# Mutating a minibinder against Caenorhabditis protein CBG20697

Target sequence, from CBG20697: MFQKDVAGSQLLVASGWDGTCRVYEVGKLGEFSEKLVFTHGKPLLTCTFAGYNKVAFAGVDHNVKLADIETGNGTQLGSHALAVRCLEFNPISSLIVSGGWDSSVKLWDARSYGNGAVDSVNVSSSVYAMDVLKHMVLVGTKDRKIYMFDSRKLREPVQVRAIGISGVSKSFN

Starting binder: MTLKEIVKMGYPSMRLLRKDPKNDKLYLTAKITVDPESGKVIIPVKDQENEVIEEIEIDLDDD

Backbone model:
């Protein structure tokens, strides 16, 4: 009865205001139970799956972390200069994309630790929202711009447009 | 716990992981968001190319 709308789900990851990243497992009846807790200490603002067996999380302490769900082992991929607001995962490239209040967007290799960000670019103000569509990275900023990047050539945005207060979009092609 | 109960806990960010119905060796992800005006939870499930293939809607005010 309950949980039929989540049929086929395997896991849920949640970033906590209490500084924990929690992974829930979905049972055969659609119920969620806690599988693993990563304790971090400062509020986590964002999380994502980085493949079926890994989660990434980040928040107020500026650090981007990656953890293995099966072993419980975690590592720090690197950091931003200010809080990390957004994380997304691109399953095609196995890249994690982070956006921070330091106005930077960074790419991290989910399969190869230890070398820091594989690419980084600055935008016009703090990153407030992000999404990934195929190889495209969409970035919404505090100053109400939308950046469109090709993750394979991050240095130059494909498009930048301003969002009007009345909801009218403008394009700067 | 139910998904509704977890969503009501007010986590800053949540994602689901699901098996791809077309290939059970692949996994799909879904971002869970709450529309503050409607009180509804919208969960767009994306395929391996990040295309939305399913959208789950949960009414938090409806028990």
């Amino acid at each position: 009865m309950f949980q039929k709308d989540v049929a086929g789900s395997q896991l849920l990851v949640a970033s906590g205001w209490d500084g924990t990243c929690r992974v829930y497992e979905v049972g055969k009846l659609g119920e969620f139970s806690e599988k693993l807790v990563f304790t971090h200490g400062k509020p986590l603002l964002t999380c994502t799956f980085a493949g079926y067996n890994k989660v990434a999380f980040a928040g107020v302490d500026h650090n981007v972390k990656l953890a293995d769900i099966e072993t419980g082992n975690g590592t720090q991929l690197g950091s931003h200069a200010l809080a990390v607001r957004c994380l997304e995962f691109n399953p095609i490239s196995s890249l994690i994309v982070s956006g921070g209040w330091d106005s930077s967007v960074k790419l991290w290799d989910a399969r190869s630790y230890g070398n820091g960000a594989v690419d980084s670019v600055n935008v016009s103000s703090s990153v407030y929202a992000m999404d990934v569509l195929k190889h495209m990275v969409l970035v919404g900023t505090k100053d109400r711009k939308i950046y469109m990047f090709d993750s394979r050539k991050l240095r130059e945005p494909v498009q930048v447009r301003a969002i009007g207060i009345s909801g009218v979009s403008k394009s700067f092609n | 716990m139910t998904l509704k109960e977890i969503v009501k806990m007010g986590y800053p960010s949540m994602r689901l992981l699901r098996k791809d119905p077309k290939n059970d060796k692949l996994y799909l992800t879904a971002k869970i968001t709450v529309d503050p005006e409607s009180g509804k939870v919208i969960i767009p499930v994306k395929d391996q190319e990040n295309e939305v293939i399913e959208e789950i809607e949960i009414d938090l005010d409806d028990d």

All structures and changes in binding described here were predicted by computation, and none was measured.

## 1. K46R+N50L

K46R+N50L gave stronger predicted binding than the starting design and became the reference. Binder R46 kept the lysine's salt bridge to target D131 and added a hydrogen bond to the backbone of target V132. Binder L50 lay against target P91, V132 and L133, as the asparagine had, and probably suited that nonpolar patch better. Either mutation could account for the gain.

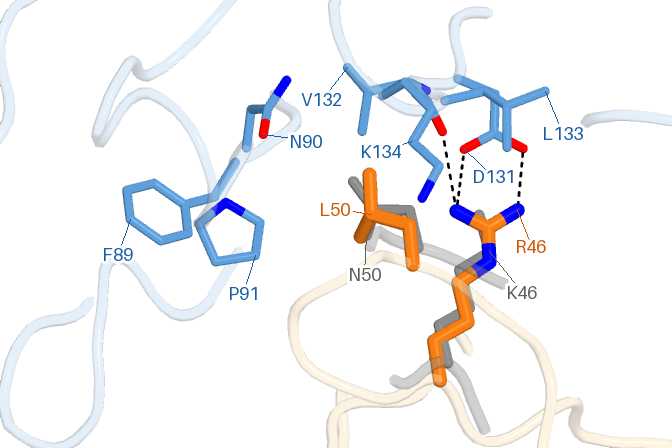
N50L and K46R near target P91, D131, V132 and L133, with old side chains gray, new ones orange and target residues blue. The close-ups each come from a single predicted structure, whose polar contacts are dashed; some don't hold up in repeat predictions, and the text doesn't count them.

## 2. L3I+Y11L+L50F

With L3I+Y11L+L50F, computed binding went down sharply. Binder Y11, in a loop, had covered target A14, S15, G16 and R22 and hydrogen-bonded to target Y24, whereas leucine only grazed the surface. Binder I3 and F50 both gained contacts, so the missing tyrosine was a likely cause, though not an isolated one.

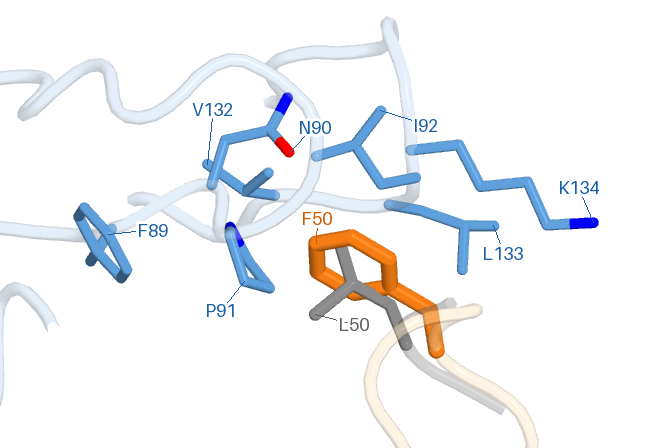
L50F beside target P91, I92, V132 and L133.

## 3. I6M+L16M+E54D

Predicted binding was much weaker for I6M+L16M+E54D. In the reference, the binder's helix residue I6 and strand residue L16 both met target L12 and F32, while binder E54 hardly reached the target. The variant could not be placed reliably, so a poor fit of the flexible methionines was only a guess.

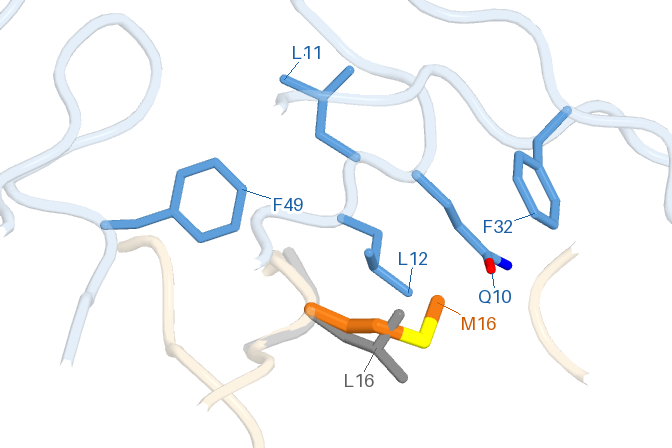
L16M with target L11, L12 and F32.

## 4. L16I+E49R+E51Q

Computed binding went down for L16I+E49R+E51Q. Binder I16 still touched target L12 but traded target F32 for F2. The neutral binder Q51 lost the salt bridge to target K134, and binder R49 remained peripheral. Making this loop more positive beside a target lysine may have contributed.

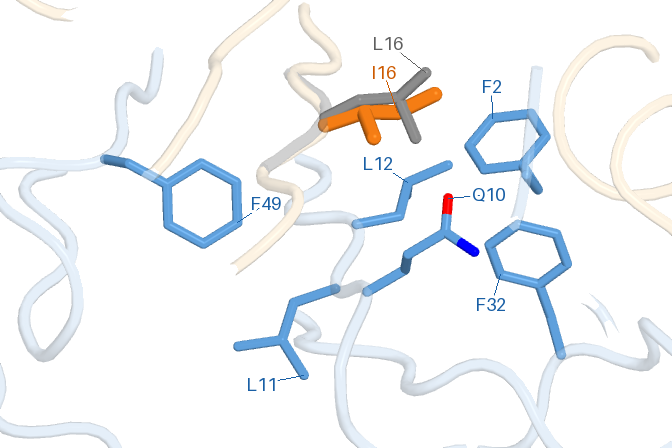
L16I among target F2, L12 and F32.

## 5. K19P+Q48E

K19P+Q48E weakened predicted binding. Binder K19, in the first strand, had made a backbone hydrogen bond with target S9 and engaged target Y52. Proline, which lacks an amide hydrogen and suits strands poorly, lost both and rested on target G8. Binder E48 also loosened the glutamine's contact with target P91.

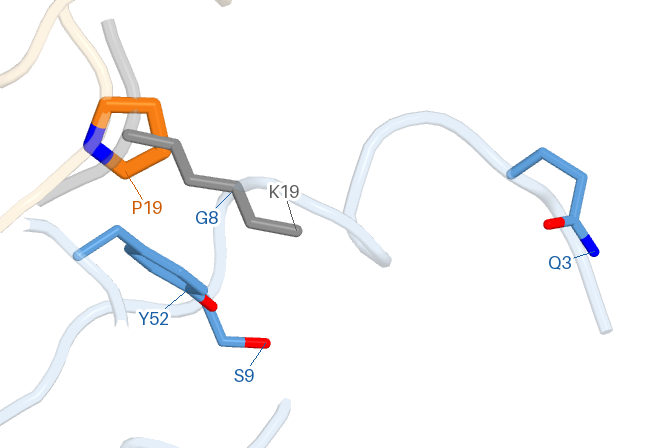
K19P near target G8, S9 and Y52.

## 6. Y11F+I53M

Y11F+I53M brought computed binding down. Binder F11 still covered target A14, S15 and G16, but it had no hydroxyl for target Y24 and no longer touched target R22. Binder position 53 made no lasting contact in either form, which pointed to the tyrosine hydroxyl as the more probable loss.

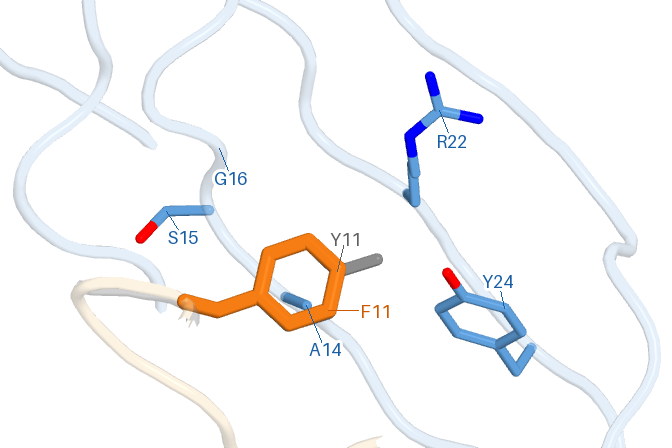
Y11F with target A14, G16, R22 and Y24.

## 7. L3I+M14Y+E54W

For L3I+M14Y+E54W, predicted binding was far weaker. Binder L3 had rested on target F32, and binder M14, in the first strand, on target A14. An aromatic ring might have crowded the paired strands, but no trustworthy arrangement of the complex emerged to show this.

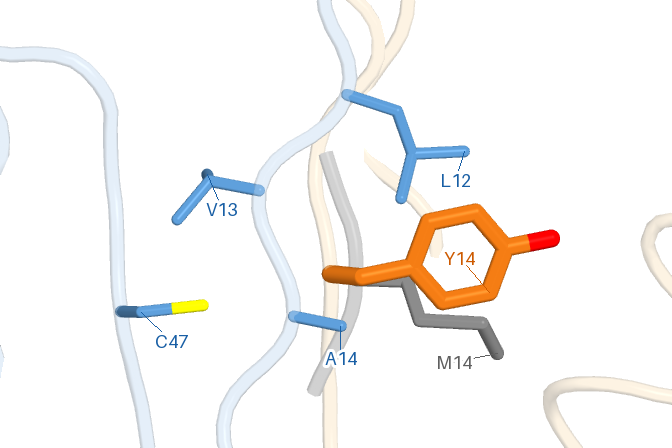
M14Y beside target L12, V13 and A14.

## 8. M1V+I32V

Computed binding dropped with M1V+I32V. At the binder's N-terminus, valine kept the backbone hydrogen bond with target F32 and also leaned against that residue. Binder V32, in the second strand, gave up only a glancing touch on target L12. These contacts did not explain the drop.

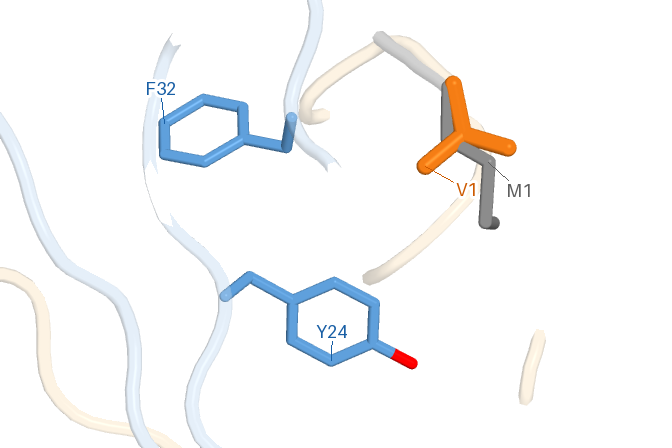
M1V next to target Y24 and F32.

## 9. L3I+E49F+I53Q

L3I+E49F+I53Q made predicted binding much weaker. Binder I3 stayed on target F32, binder F49 settled against target I92, and the neighboring binder Q48 left target P91. Binder Q53 made no stable contact. So little change hardly explained the loss, although every variant containing L3I had fared very poorly, always alongside other mutations.

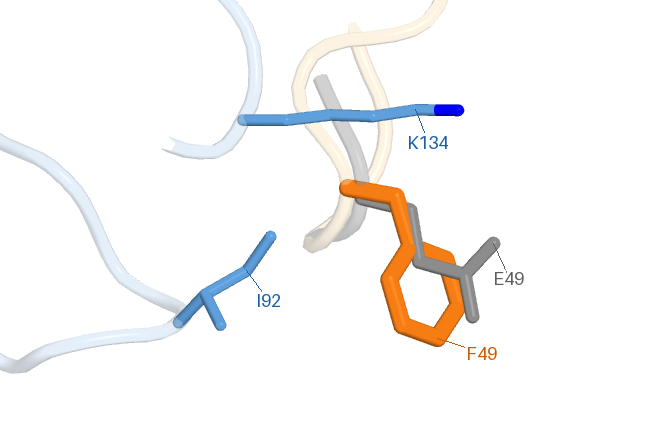
E49F with target I92 and K134.

## 10. S13W+L17M

S13W+L17M sent computed binding far down. The small binder S13, in the first strand, had hydrogen-bonded to the backbone of target C47. Tryptophan lost that bond and spread onto target L45 and R85. Its bulk apparently disturbed the preceding loop, since binder G10 and Y11 lost their hydrogen bonds to target W17 and Y24, although Y11 found new partners. Binder M17 reproduced the leucine's contacts.

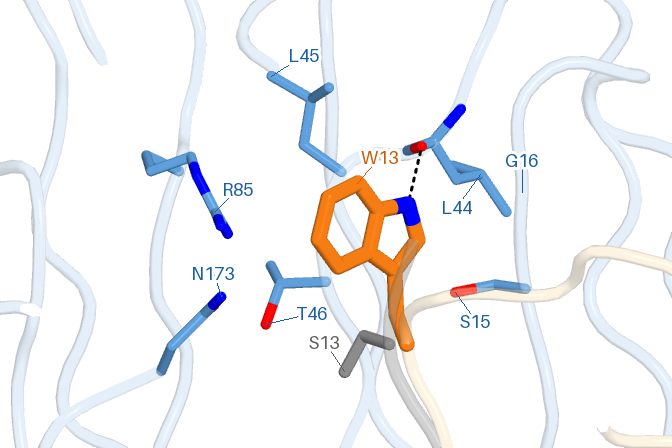
S13W among target S15, L45, T46 and R85.

## 11. R15S+L17N

Predicted binding became far weaker with R15S+L17N. Binder R15 had reached from the first strand across target V13, T48 and F49, hydrogen-bonding to the backbone of target C47 and L87 and forming a salt bridge with target E88. Serine retained only the strand pairing and the F49 contact. The polar binder N17 also lost target Y52, so both mutations plausibly contributed.

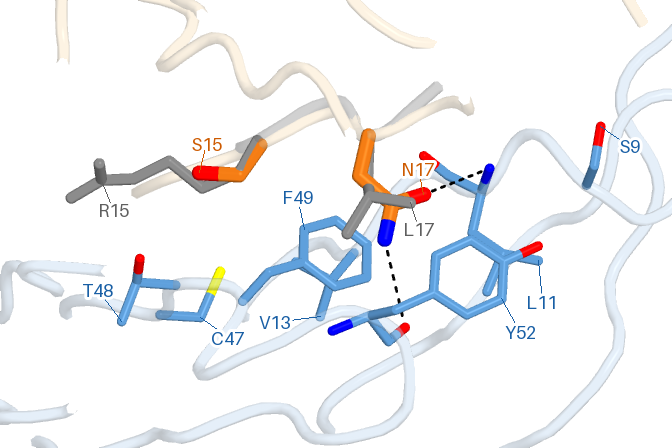
R15S and L17N near target L11, V13, F49 and Y52.

## 12. R15K+K31P

R15K+K31P lowered computed binding. Binder K15 preserved the arginine's contacts, but binder P31 lost a salt bridge to target E88 and a hydrogen bond to the backbone of target M130. Proline may also have distorted the second strand, making it the likelier cause.

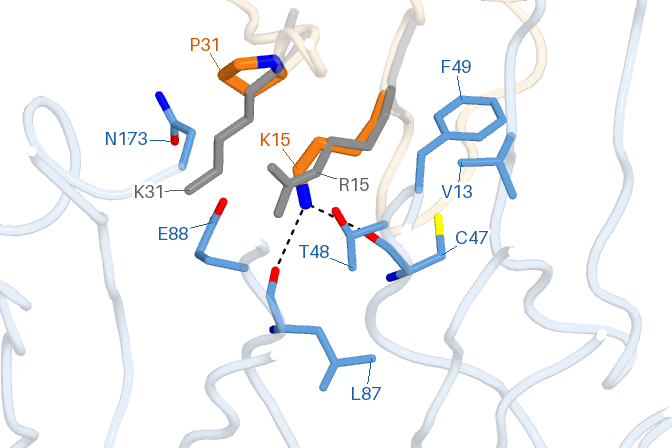
R15K and K31P with target C47, F49, L87 and E88.

## 13. M14R+E49W

With M14R+E49W, predicted binding was much weaker. A charged side chain replaced the binder methionine that had lain on target A14, and a bulky ring replaced a loop glutamate near target I92 and K134. The modelled placement was too uncertain to say which mattered.

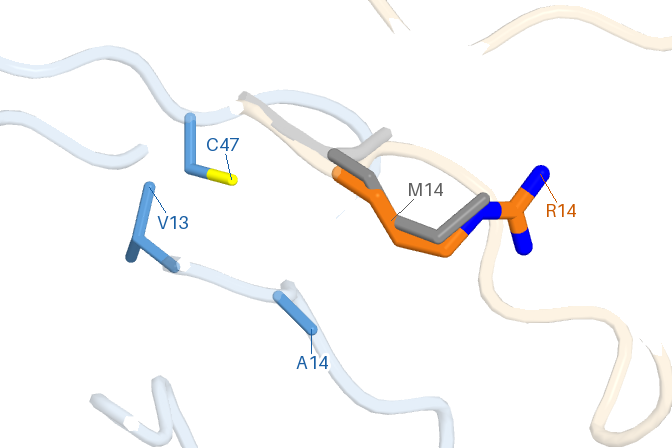
M14R beside target V13, A14 and C47.

## 14. L17I+D24P+P44T

With L17I+D24P+P44T, computed binding went up, and this variant became the reference. Binder I17 kept the leucine's backbone bond to target L11 and its contacts with target F49 and Y52, and now also nestled against L11. Binder P24 brushed target Y52, binder K25 came to rest on it, and binder K19 bonded to its backbone. Binder T44 stayed off the interface. Isoleucine and threonine favor strands and proline can stiffen a loop, so any of the three may have helped.

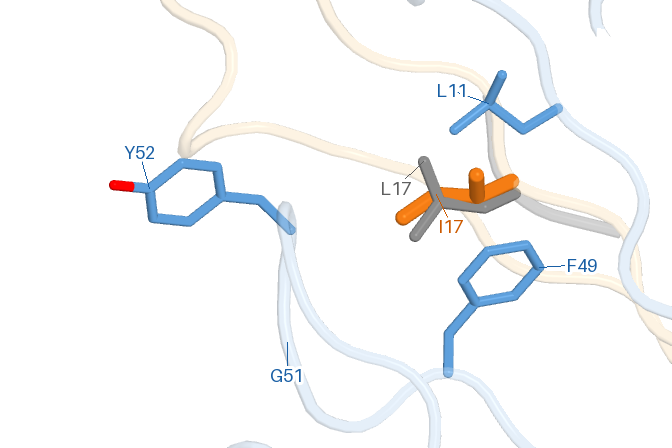
L17I among target L11, F49 and Y52.

## 15. R15E+R18Q+L50R

Against the new reference, R15E+R18Q+L50R had weaker predicted binding. Binder E15 hydrogen-bonded to target T48 and F49 but lost the links to target C47, L87 and E88, whose negative charge it now shared. Binder R50 formed salt bridges with target E88 and D131, perhaps compensating in part, while binder Q18 stayed on target Q10.

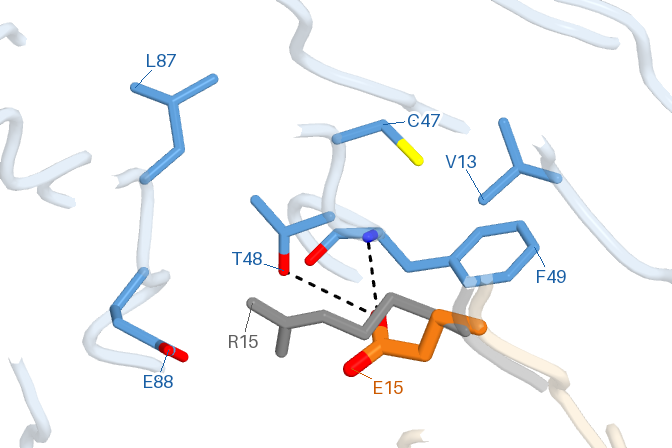
R15E near target T48, F49 and E88.

## 16. L16Y+E49H

Computed binding fell for L16Y+E49H. Binder Y16 left target L12 for target M1, F2 and Q10, and binder I6 lost its hold on L12 too. With binder H49 still marginal, disruption of this hydrophobic cluster seemed the better explanation.

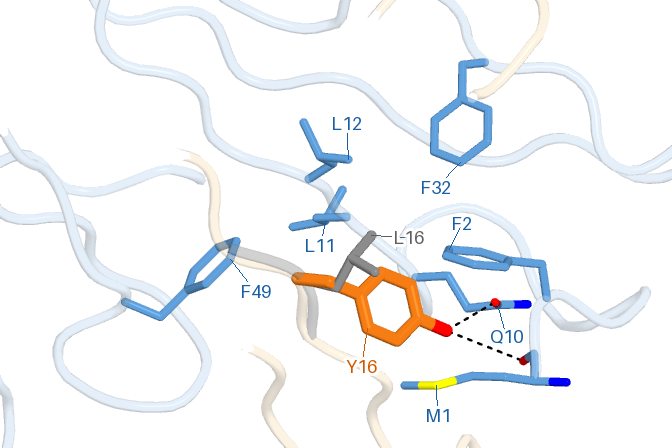
L16Y with target M1, F2, Q10 and L12.

## 17. R15K+R18D+Y27N

R15K+R18D+Y27N left predicted binding far weaker. Binder K15 kept the arginine's polar contacts, and binder D18 hydrogen-bonded to target Q10. Binder Y27, in the second strand, had covered target G51 and Y52, but asparagine scarcely reached Y52. Binder I17 and K25 also let go of it, even as binder P24 moved in. Losing this packing probably mattered, though it was not tested alone.

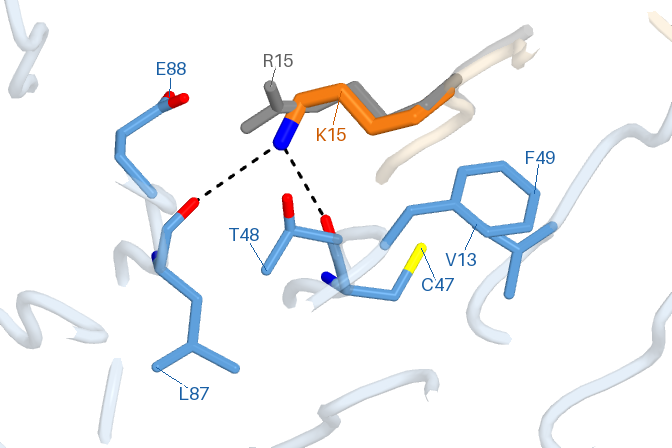
R15K beside target C47, F49, L87 and E88.

## 18. R15F+K25R+E51R

Computed binding went down with R15F+K25R+E51R. Binder F15 fitted against target V13, C47, T48, F49 and V55 but could not replace the arginine's side-chain hydrogen bonds or salt bridge. Binder R51 lost the pairing with target K134, while binder R25 stayed on target Y52. Either missing charge pair could have contributed.

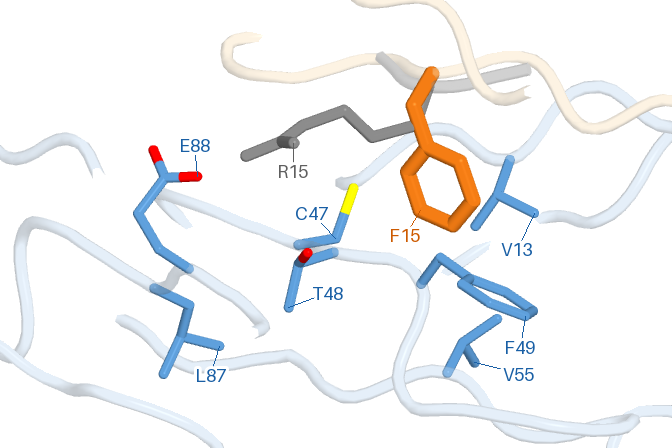
R15F among target V13, F49, V55 and E88.

## The final design

Variant 14 was the best overall. It carried L17I+D24P+P44T+K46R+N50L, and its predicted binding was far stronger than the starting design's, with a confidently modelled interface.

Final binder: MTLKEIVKMGYPSMRLIRKDPKNPKLYLTAKITVDPESGKVIITVRDQELEVIEEIEIDLDDD

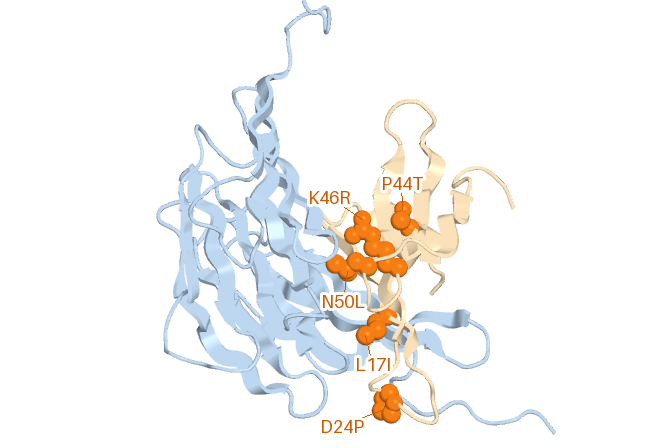
The final complex, with the target pale blue, the binder pale orange and side chains that differ from the start as orange spheres.

## What this target wants from a binder

The predictions favored a binder strand, residues 13 to 19, paired with the target backbone from S15 to S9. Because mutations came in groups, the side-chain preferences are inferences. On the binder, they were a tyrosine at 11 to reach target Y24, a small polar residue at 13, methionine at 14, and a long positive side chain at 15, joined by lysine at 31, for target E88.

Hydrophobic packing flanked that strand, with binder L3, I6 and L16 on the patch around target L12 and F32, and binder I17 and Y27 around target Y52. Farther along, the predictions favored binder R46 opposite target D131, binder L50 on target P91, V132 and L133, and binder E51 opposite target K134.

Predicted binding was weaker in variants with proline at binder positions 19 or 31, bulky replacements at 13, 14 or 16, isoleucine at 3, small polar residues at 17 or 27, or a lost or reversed charge at 15 or 51, making these the changes to avoid.